Substitutions in a nanobody against an ant DUF4806 domain-containing protein

The target is a DUF4806 domain-containing protein from Formicidae.

Target sequence: MLRMQAASNVMLKNITERLKKIEAAIKNRGQNVEEVNDNLIAPFLPLNAIDIVKEFDALLKMSHDTTRQFKHLISKTGGNNARDGIHRIFKKTFTNECAMKCSWKGHRNNFQVSNLHLTQIIKRQVIMRFTTCTEGEFDFITAEWFRFAQQRYKREKSKEIIMEENTEDD

Starting nanobody, numbered sequentially along the chain: QVQLQESGGGLVQAGGSLRLSCAASGSGLFIYEMGWYRQAPGKQRELVAVIVGQKIDYADSVKGRFTISRDNAKNTVYLQMDSLRPEDTAVYYCNAILILDPSQDYWGQGTQVTVSS

Predicted complex (target, then binder):
């Protein structure tokens, strides 16, 4: 009886330690602990469909951890000036295929992006980093980036065709 | 919270196809990692496919044969199963894991898939 209870206590301790390891692993999957990682944003980026844009924007609104990860991605994105920085950030955030279905104000049945939480986060981070960039300048550059998305998409598809032809020659 | 209801299981000959559906209720927002799991008799439950955001992943044993998809308007996740084999015989379960708190996971009741040779 006493030896069986002692063995059960050791087993319970081992199970408890394994449960703690499993809980920590689950927590790391769903949360940013000490290191800034991208486990909350990576499944969504780059945004490839309007439904995904809406889902990601909702997640940013309800989750401080998701917003922190997104701000970290923005802070790591380089740029020589506001225009270059804005272009690089949106290139990492939207596919060209998705972007061509969007516009700044939502004209002509396009999905409006100017009122998204993600857009306001990007604007705030850009203006903080490039202190001479005005809100109007950000709005203009961003609207232009979306306006030309179809042209970028066509160039992207043309490059894919050229690369496929070159690899076939080998 | 979310409630999950699977459908579409049944008996099919090897080489055939089935489409499983998982209807979700209780939330208007799709903030879950959605997955399909299966359990054959005497075996442990195993991951088949998962979708979260735009990312999809499959178990090696089903790659190229199974396709997970999501219809946000119907709040439904699908598993299209093609080129079915007898070893695919199992109870298939739908799972939802809350992205922001993975300790909150939800399971459907399961649907039987039987593949005869």
């Amino acid at each position: 009886m006493l030896r069986m209870q002692a063995a059960s206590n050791v087993m319970l301790k081992n199970i408890t330690e394994r449960l703690k390891k499993i809980e920590a692993a689950i927590k790391n999957r769903g949360q940013n602990v000490e290191e800034v990682n991208d486990n909350l944003i990576a499944p969504f980026l780059p945004l490839n469909a309007i439904d995904i844009v809406k889902e990601f924007d909702a997640l940013l609104k309800m989750s401080h951890d998701t917003t922190r990860q997104f701000k970290h991605l923005i802070s790591k994105t380089g740029g020589n000036n506001a225009r270059d920085g804005i272009h690089r950030i949106f290139k990492k955030t939207f596919t060209n295929e998705c972007a061509m279905k969007c516009s700044w104000k939502g004209h002509r049945n396009n999905f409006q992006v100017s009122n998204l939480h993600l857009t306001q986060i990007i604007k705030r981070q850009v203006i903080m980093r490039f202190t001479t960039c005005t809100e109007g300048e950000f709005d203009f550059i961003t609207a232009e980036w979306f306006r030309f998305a179809q042209q970028r998409y066509k160039r992207e598809k043309s490059k894919e065709i050229i690369m496929e032809e070159n690899t076939e020659d080998d | 919270q979310v409630q999950l209801q699977e459908s579409g299981g049944g008996l099919v000959q090897a080489g055939g196809s089935l489409r499983l559906s998982c209807a979700a209720s209780g939330s208007g927002l799709f903030i879950y990692e959605m997955g399909w799991y299966r359990q054959a008799p005497g075996k442990q439950r195993e991951l088949v496919a998962v979708i979260v955001g735009q990312k999809i992943d499959y178990a090696d044993s089903v790659k190229g044969r199974f396709t997970i998809s999501r219809d946000n308007a119907k709040n439904t996740v699908y598993l299209q199963m093609d080129s079915l084999r007898p070893e695919d015989t199992a109870v298939y379960y739908c799972n939802a894991i809350l992205i922001l708190d993975p300790s909150q996971d939800y399971w459907g009741q399961g649907t039987q898939v039987t593949v005869s040779s």

None of these binders has been made or assayed, so all structures and outcomes are predictions.

1. L100R replaces a leucine in the binder's CDR3 loop that rests against target L59 and S63. In the prediction, the mutant looks like a large step backward, and the starting design remains the incumbent. No reliable binding pose emerges, probably because a long, charged side chain suits the surface around target L59 poorly.

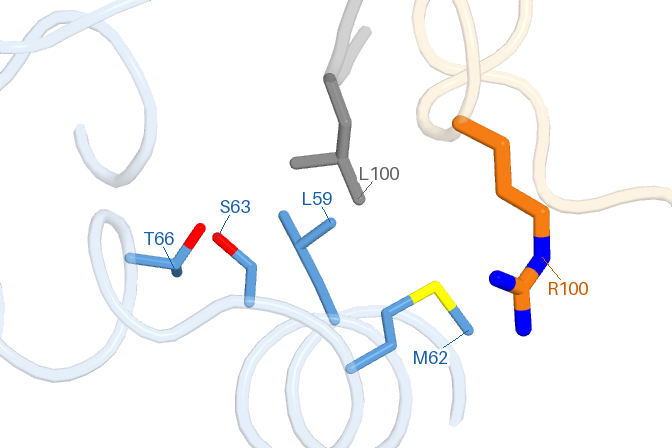
L100R on the incumbent's pose, with the old side chain gray, the new one orange and target L59, M62, S63 and T66 blue. Dashes in these pictures mark polar contacts in a single prediction; only those that persist from model to model count as bonds in the text.

2. Q54N shortens a CDR2 glutamine that touches target F44, N48 and I52 and hydrogen-bonds to P43, L45, P46 and N48, mostly through their backbone. The design is predicted to fall far short of the incumbent. Its placement is uncertain; in this setting, the shorter amide may not reach the same partners.

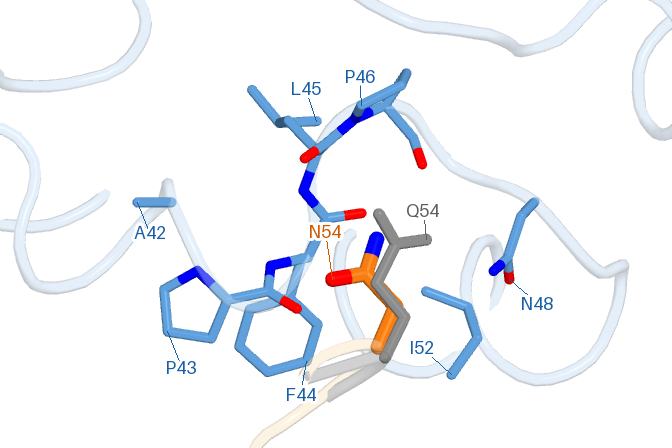
Q54N on the incumbent's pose, beside target P43, F44, L45, P46, N48 and I52.

3. S103G removes a CDR3 side chain that has no stable target contact. The verdict is sharply reduced predicted binding. No dependable pose is found, which the contacts do not explain, although glycine may make the loop too flexible.

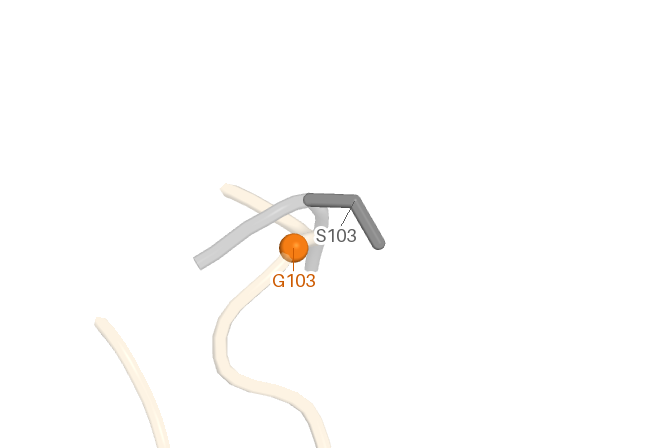
S103G on the incumbent's pose, with no target residue close enough to draw.

4. V52I adds a methyl group to a CDR2 valine lying against target P43. The modelled mutant looks like a major setback. It has no convincing pose, suggesting that isoleucine's shape fits badly beside the proline ring.

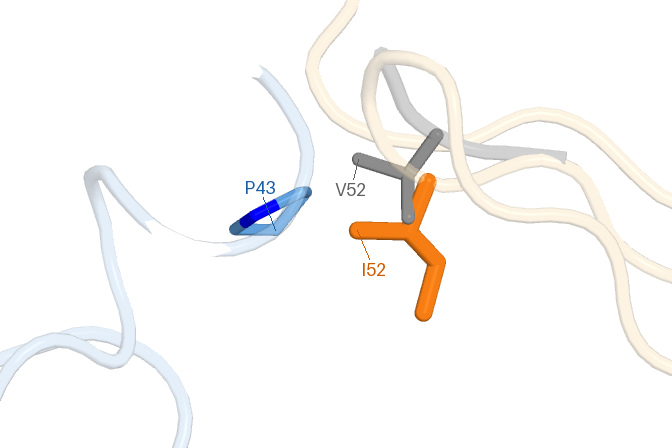
V52I on the incumbent's pose, beside target P43.

5. E33R/V52L/Q54N/I97K alters all three binding loops. Binder V52 touches target P43 and binder Q54 bonds along the P43–N48 stretch, while binder E33 and I97 make no lasting contact. The set is predicted to outperform the incumbent and replaces it. In a shifted pose, binder L52 covers target P43 and F44, and binder I99 gains target L59. Binder N54 keeps the backbone bond to target P43 and the packing against F44, N48 and I52, and it bonds to the backbone of F44 and P46. Binder R33 and K97 still lack steady partners. Leucine's broader nonpolar contact may help, but no substitution can be credited individually. Q54N, harmful alone, evidently depends on its surroundings.

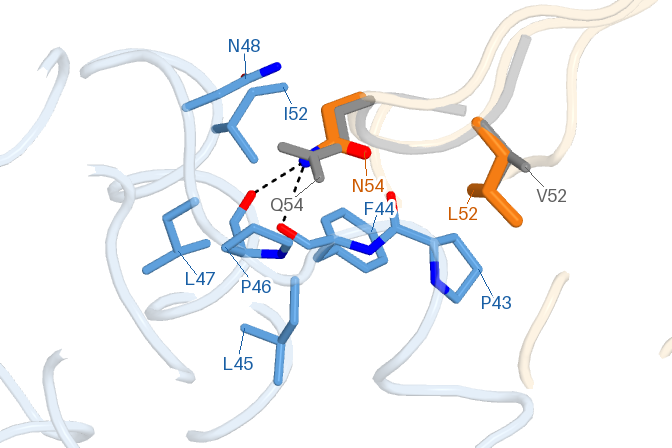
Q54N and V52L with target P43, F44, P46, N48 and I52.

6. D101N neutralizes a CDR3 aspartate with no persistent target contact. The computed verdict is much weaker binding. Binder N101 also has no steady partner, and although binder L100 gains target M62, binder F30 loses target E55 and binder L52 loses target F44. The aspartate may act indirectly by shaping its loop.

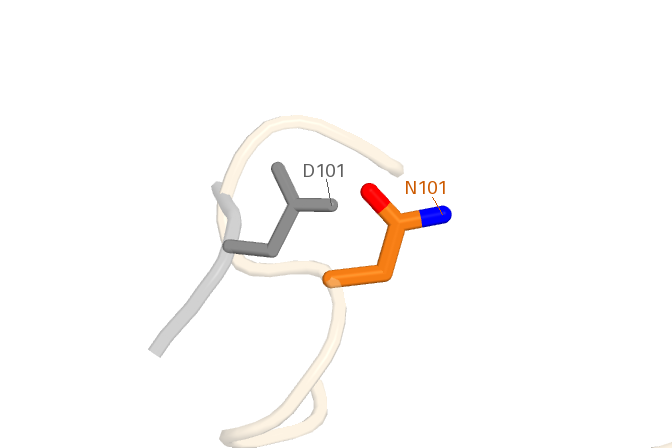
D101N with the earlier binder laid onto the new pose and no target residue close enough to draw.

7. G53Y/N54R/I99P/L100F changes CDR2 and CDR3 together. Binder G53 grazes target P43, F44, I52 and E55, and binder N54 bonds to the target backbone. Binder I99 meets target F44 and L59, and binder L100 meets target L40, L59 and S63. The mutant looks far worse in the prediction. It cannot be placed reliably; added bulk and a proline-constrained loop are plausible causes that cannot be separated here.

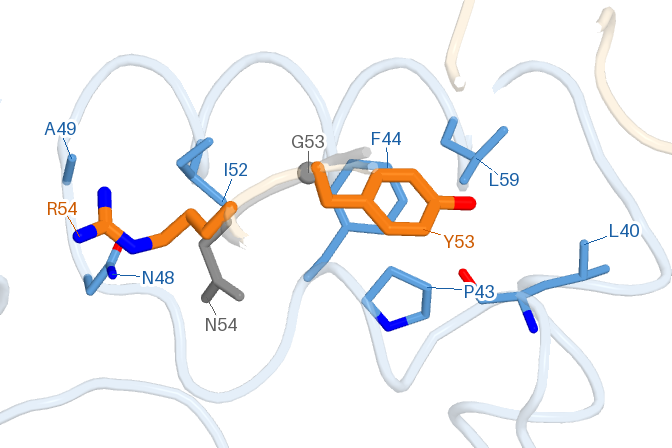
N54R and G53Y on the incumbent's pose, near target P43, F44, N48 and I52.

8. G53P puts a rigid ring in place of the binder glycine that skims target P43, F44, I52 and E55. It is predicted to trail the incumbent by a wide margin. No clear pose results, perhaps because proline crowds the target or distorts the CDR2 turn.

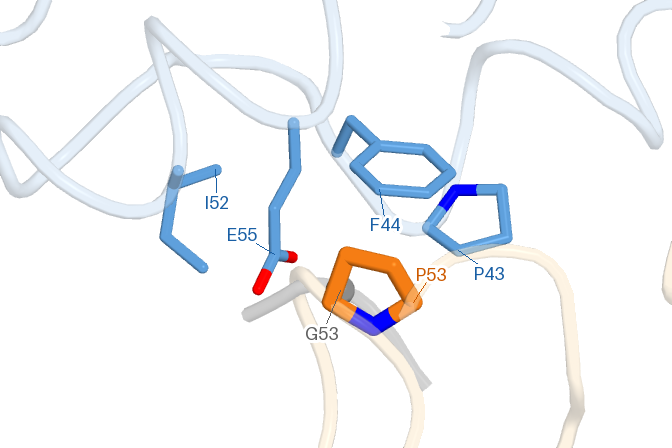
G53P on the incumbent's pose, beside target P43, F44, I52 and E55.

9. L52A/G53A/L98D/P102L changes the binder leucine covering target P43 and F44, the lightly touching glycine next to it, and two CDR3 residues without stable contacts. The verdict is greatly reduced predicted binding. The pose is uncertain. Lost leucine packing could contribute, as could any of the other changes.

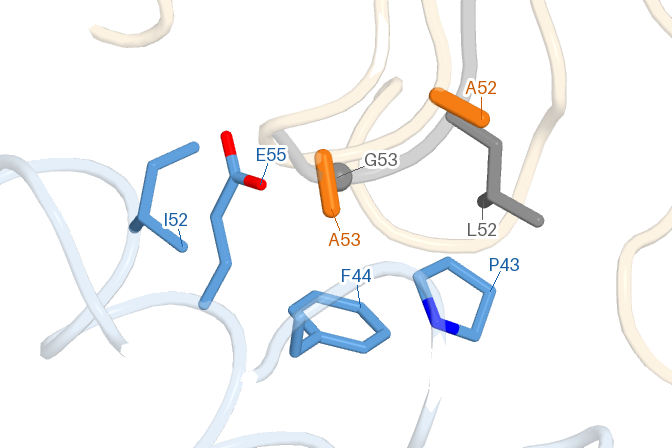
G53A and L52A with target P43, F44, I52 and E55.

10. L52I swaps the binder leucine on target P43 and F44 for its isomer. As modelled, this looks like a large step backward. As with V52I, no trustworthy pose is found. Branching near the backbone is unlikely to be the whole cause, since valine shares it, but that branch combined with extra length may fit poorly.

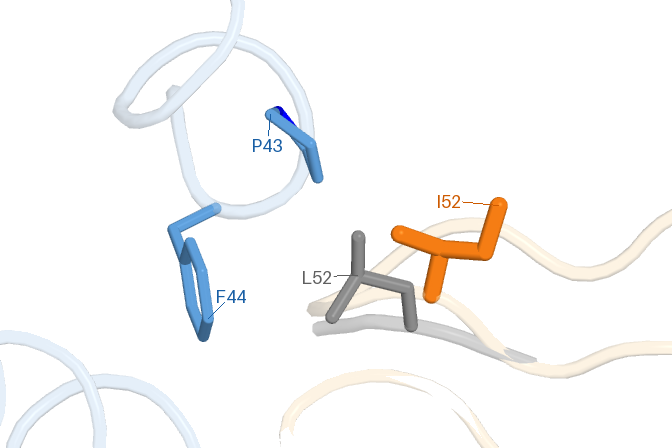
L52I on the incumbent's pose, beside target P43 and F44.

11. G53N adds a small polar side chain where the binder brushes target P43, F44, I52 and E55. The design is predicted to underperform the incumbent severely. It lacks a well-defined pose. Asparagine tolerates many of the turn shapes that glycine adopts, so a shortage of room seems the likelier problem.

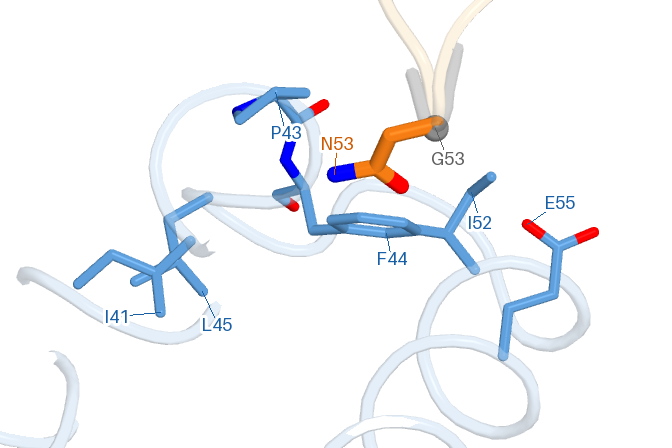
G53N on the incumbent's pose, near target P43, F44, I52 and E55.

12. L52W/G53A/I99G/L100F enlarges two CDR2 residues beside target P43 and F44 and replaces the CDR3 pair that shares target L59. The computed verdict is much poorer binding. The pose shifts, with binder W52 on target P43 and binder A53 on target F44 and E55. Binder G99 only grazes target L59, M62 and S63, and binder F100 only grazes M62. Binder Y32 gains contact with target F44 and L59 and a bond to the L40 backbone, but binder N54 loses its backbone bond to target P43 and its packing against N48. The gains apparently fail to offset the looser hold of both loops.

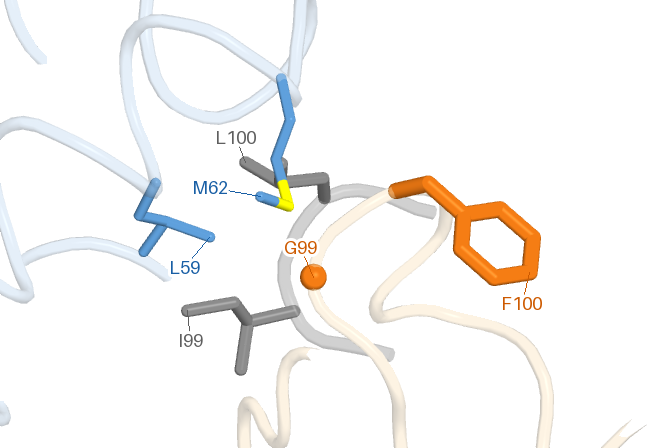
L100F and I99G near target L59 and M62, with the earlier binder laid onto the new pose.

13. G53Y places an aromatic ring at the binder glycine lying lightly against target P43, F44, I52 and E55. The mutant looks far weaker in the prediction. No reliable pose forms, again consistent with crowding, so this substitution alone could account for the outcome of design 7.

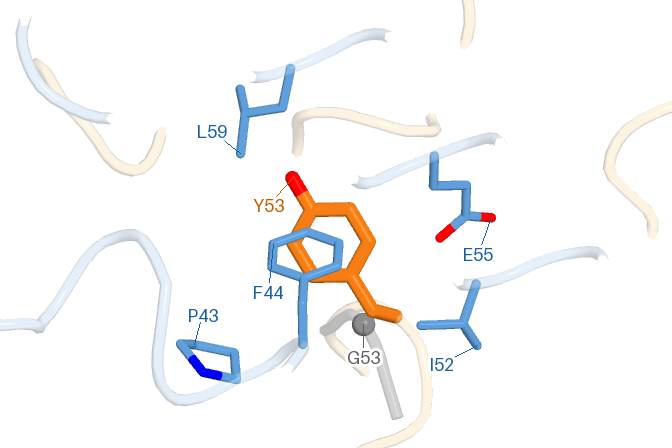
G53Y on the incumbent's pose, near target P43, F44, I52, E55 and L59.

14. L52D/G53S/K55I/I99T replaces binder L52 on target P43 and F44, the adjoining glycine, binder K55 on target P43, and binder I99 on target F44 and L59. The set is predicted to rank far below the incumbent. Its pose is unresolved. Charged or polar groups probably suit these nonpolar contacts poorly, though no single change is isolated.

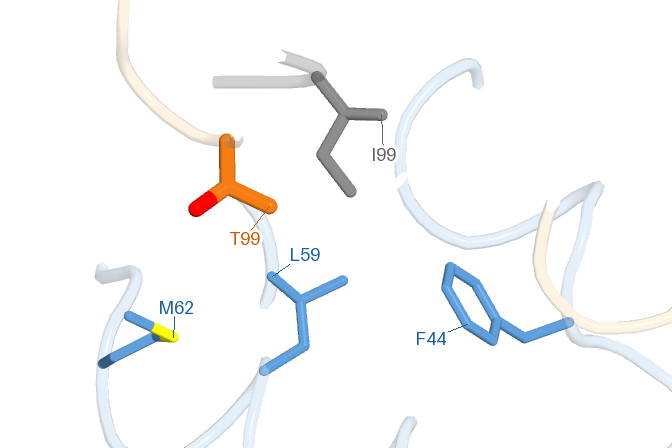
I99T on the incumbent's pose, beside target F44, L59 and M62.

15. N54I replaces a binder amide that bonds to the backbone of target F44 and P46 and lies against F44, N48 and I52. The verdict is improved predicted binding, and this design becomes the incumbent. Binder I54 gives up those bonds, keeps the backbone-to-backbone bond with target P43, and nestles against target F44, L45, P46, N48 and I52. Wider nonpolar packing seems to be worth more here than asparagine's hydrogen bonds.

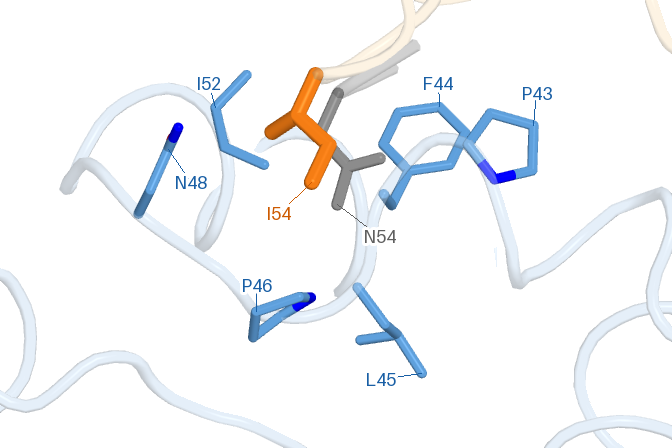
N54I among target P43, F44, L45, P46, N48 and I52, with the earlier binder laid onto the new pose.

16. L98N puts a polar residue in place of a CDR3 leucine with no stable target contact. The modelled mutant looks like an improvement and is carried forward. Binder N98 has no steady partner either, but binder F30 gains target L59 and binder I99 gains target L40. The benefit is probably indirect, perhaps through a change in how CDR3 sits.

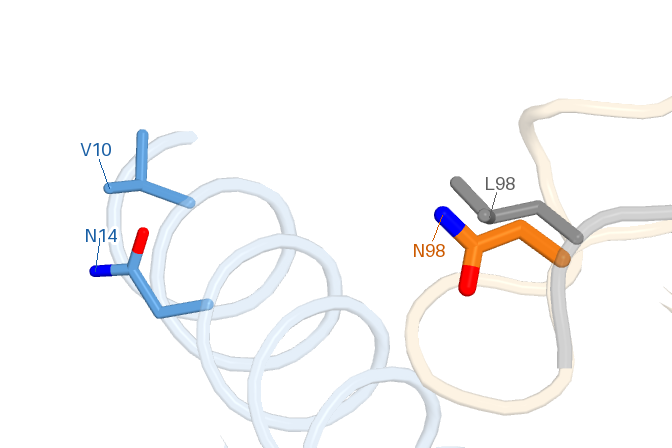
L98N with target V10 and N14.

17. G53Q adds a flexible amide to the binder glycine, which now brushes target P43, F44 and I52. The design is predicted to fall well below the incumbent, by a large margin. It cannot be placed with confidence, suggesting that flexibility does not make up for limited space.

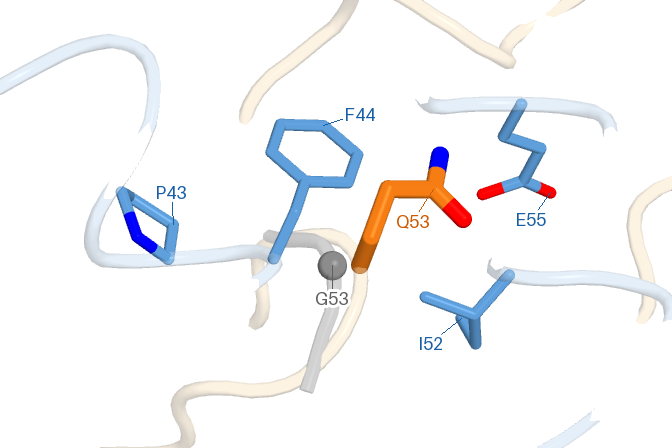
G53Q on the incumbent's pose, beside target P43, F44, I52 and E55.

Design 16 is the best overall and carries E33R/V52L/Q54I/I97K/L98N relative to the start. It is predicted to bind far better than the starting nanobody, with a confidently modelled interface.

Final sequence: QVQLQESGGGLVQAGGSLRLSCAASGSGLFIYRMGWYRQAPGKQRELVAVILGIKIDYADSVKGRFTISRDNAKNTVYLQMDSLRPEDTAVYYCNAKNILDPSQDYWGQGTQVTVSS

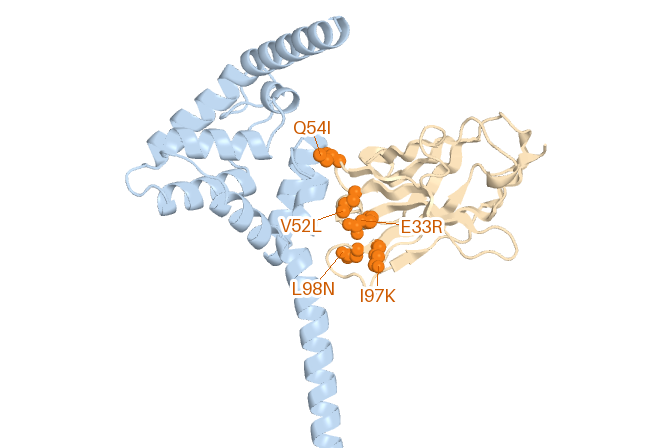
The final complex, with the target pale blue, the binder pale orange and the side chains that differ from the start as orange spheres.

The predictions favor a largely nonpolar interface supported by backbone hydrogen bonds. In the binder's CDR2, they favor leucine at 52 over target P43 and F44, glycine at 53, and isoleucine at 54 against target F44, L45, P46, N48 and I52. The backbones of binder I54 and K55 bond to that of target P43. In CDR3, aliphatic I99 and L100 cover target L40 and L59, with L100 also reaching target M62 and S63. In CDR1, F30 lies on target E55, A58, L59 and M62 and I31 on target M62, while framework N72 bonds to target E55; these three binder positions are not varied here. Polar asparagine is preferred to leucine at binder position 98.

The substitutions predicted to be worth avoiding in the binder are any of the tested side chains at 53, isoleucine at 52 and arginine at 100. The predictions also favor keeping binder D101 and S103, even though neither has a steady contact with the target.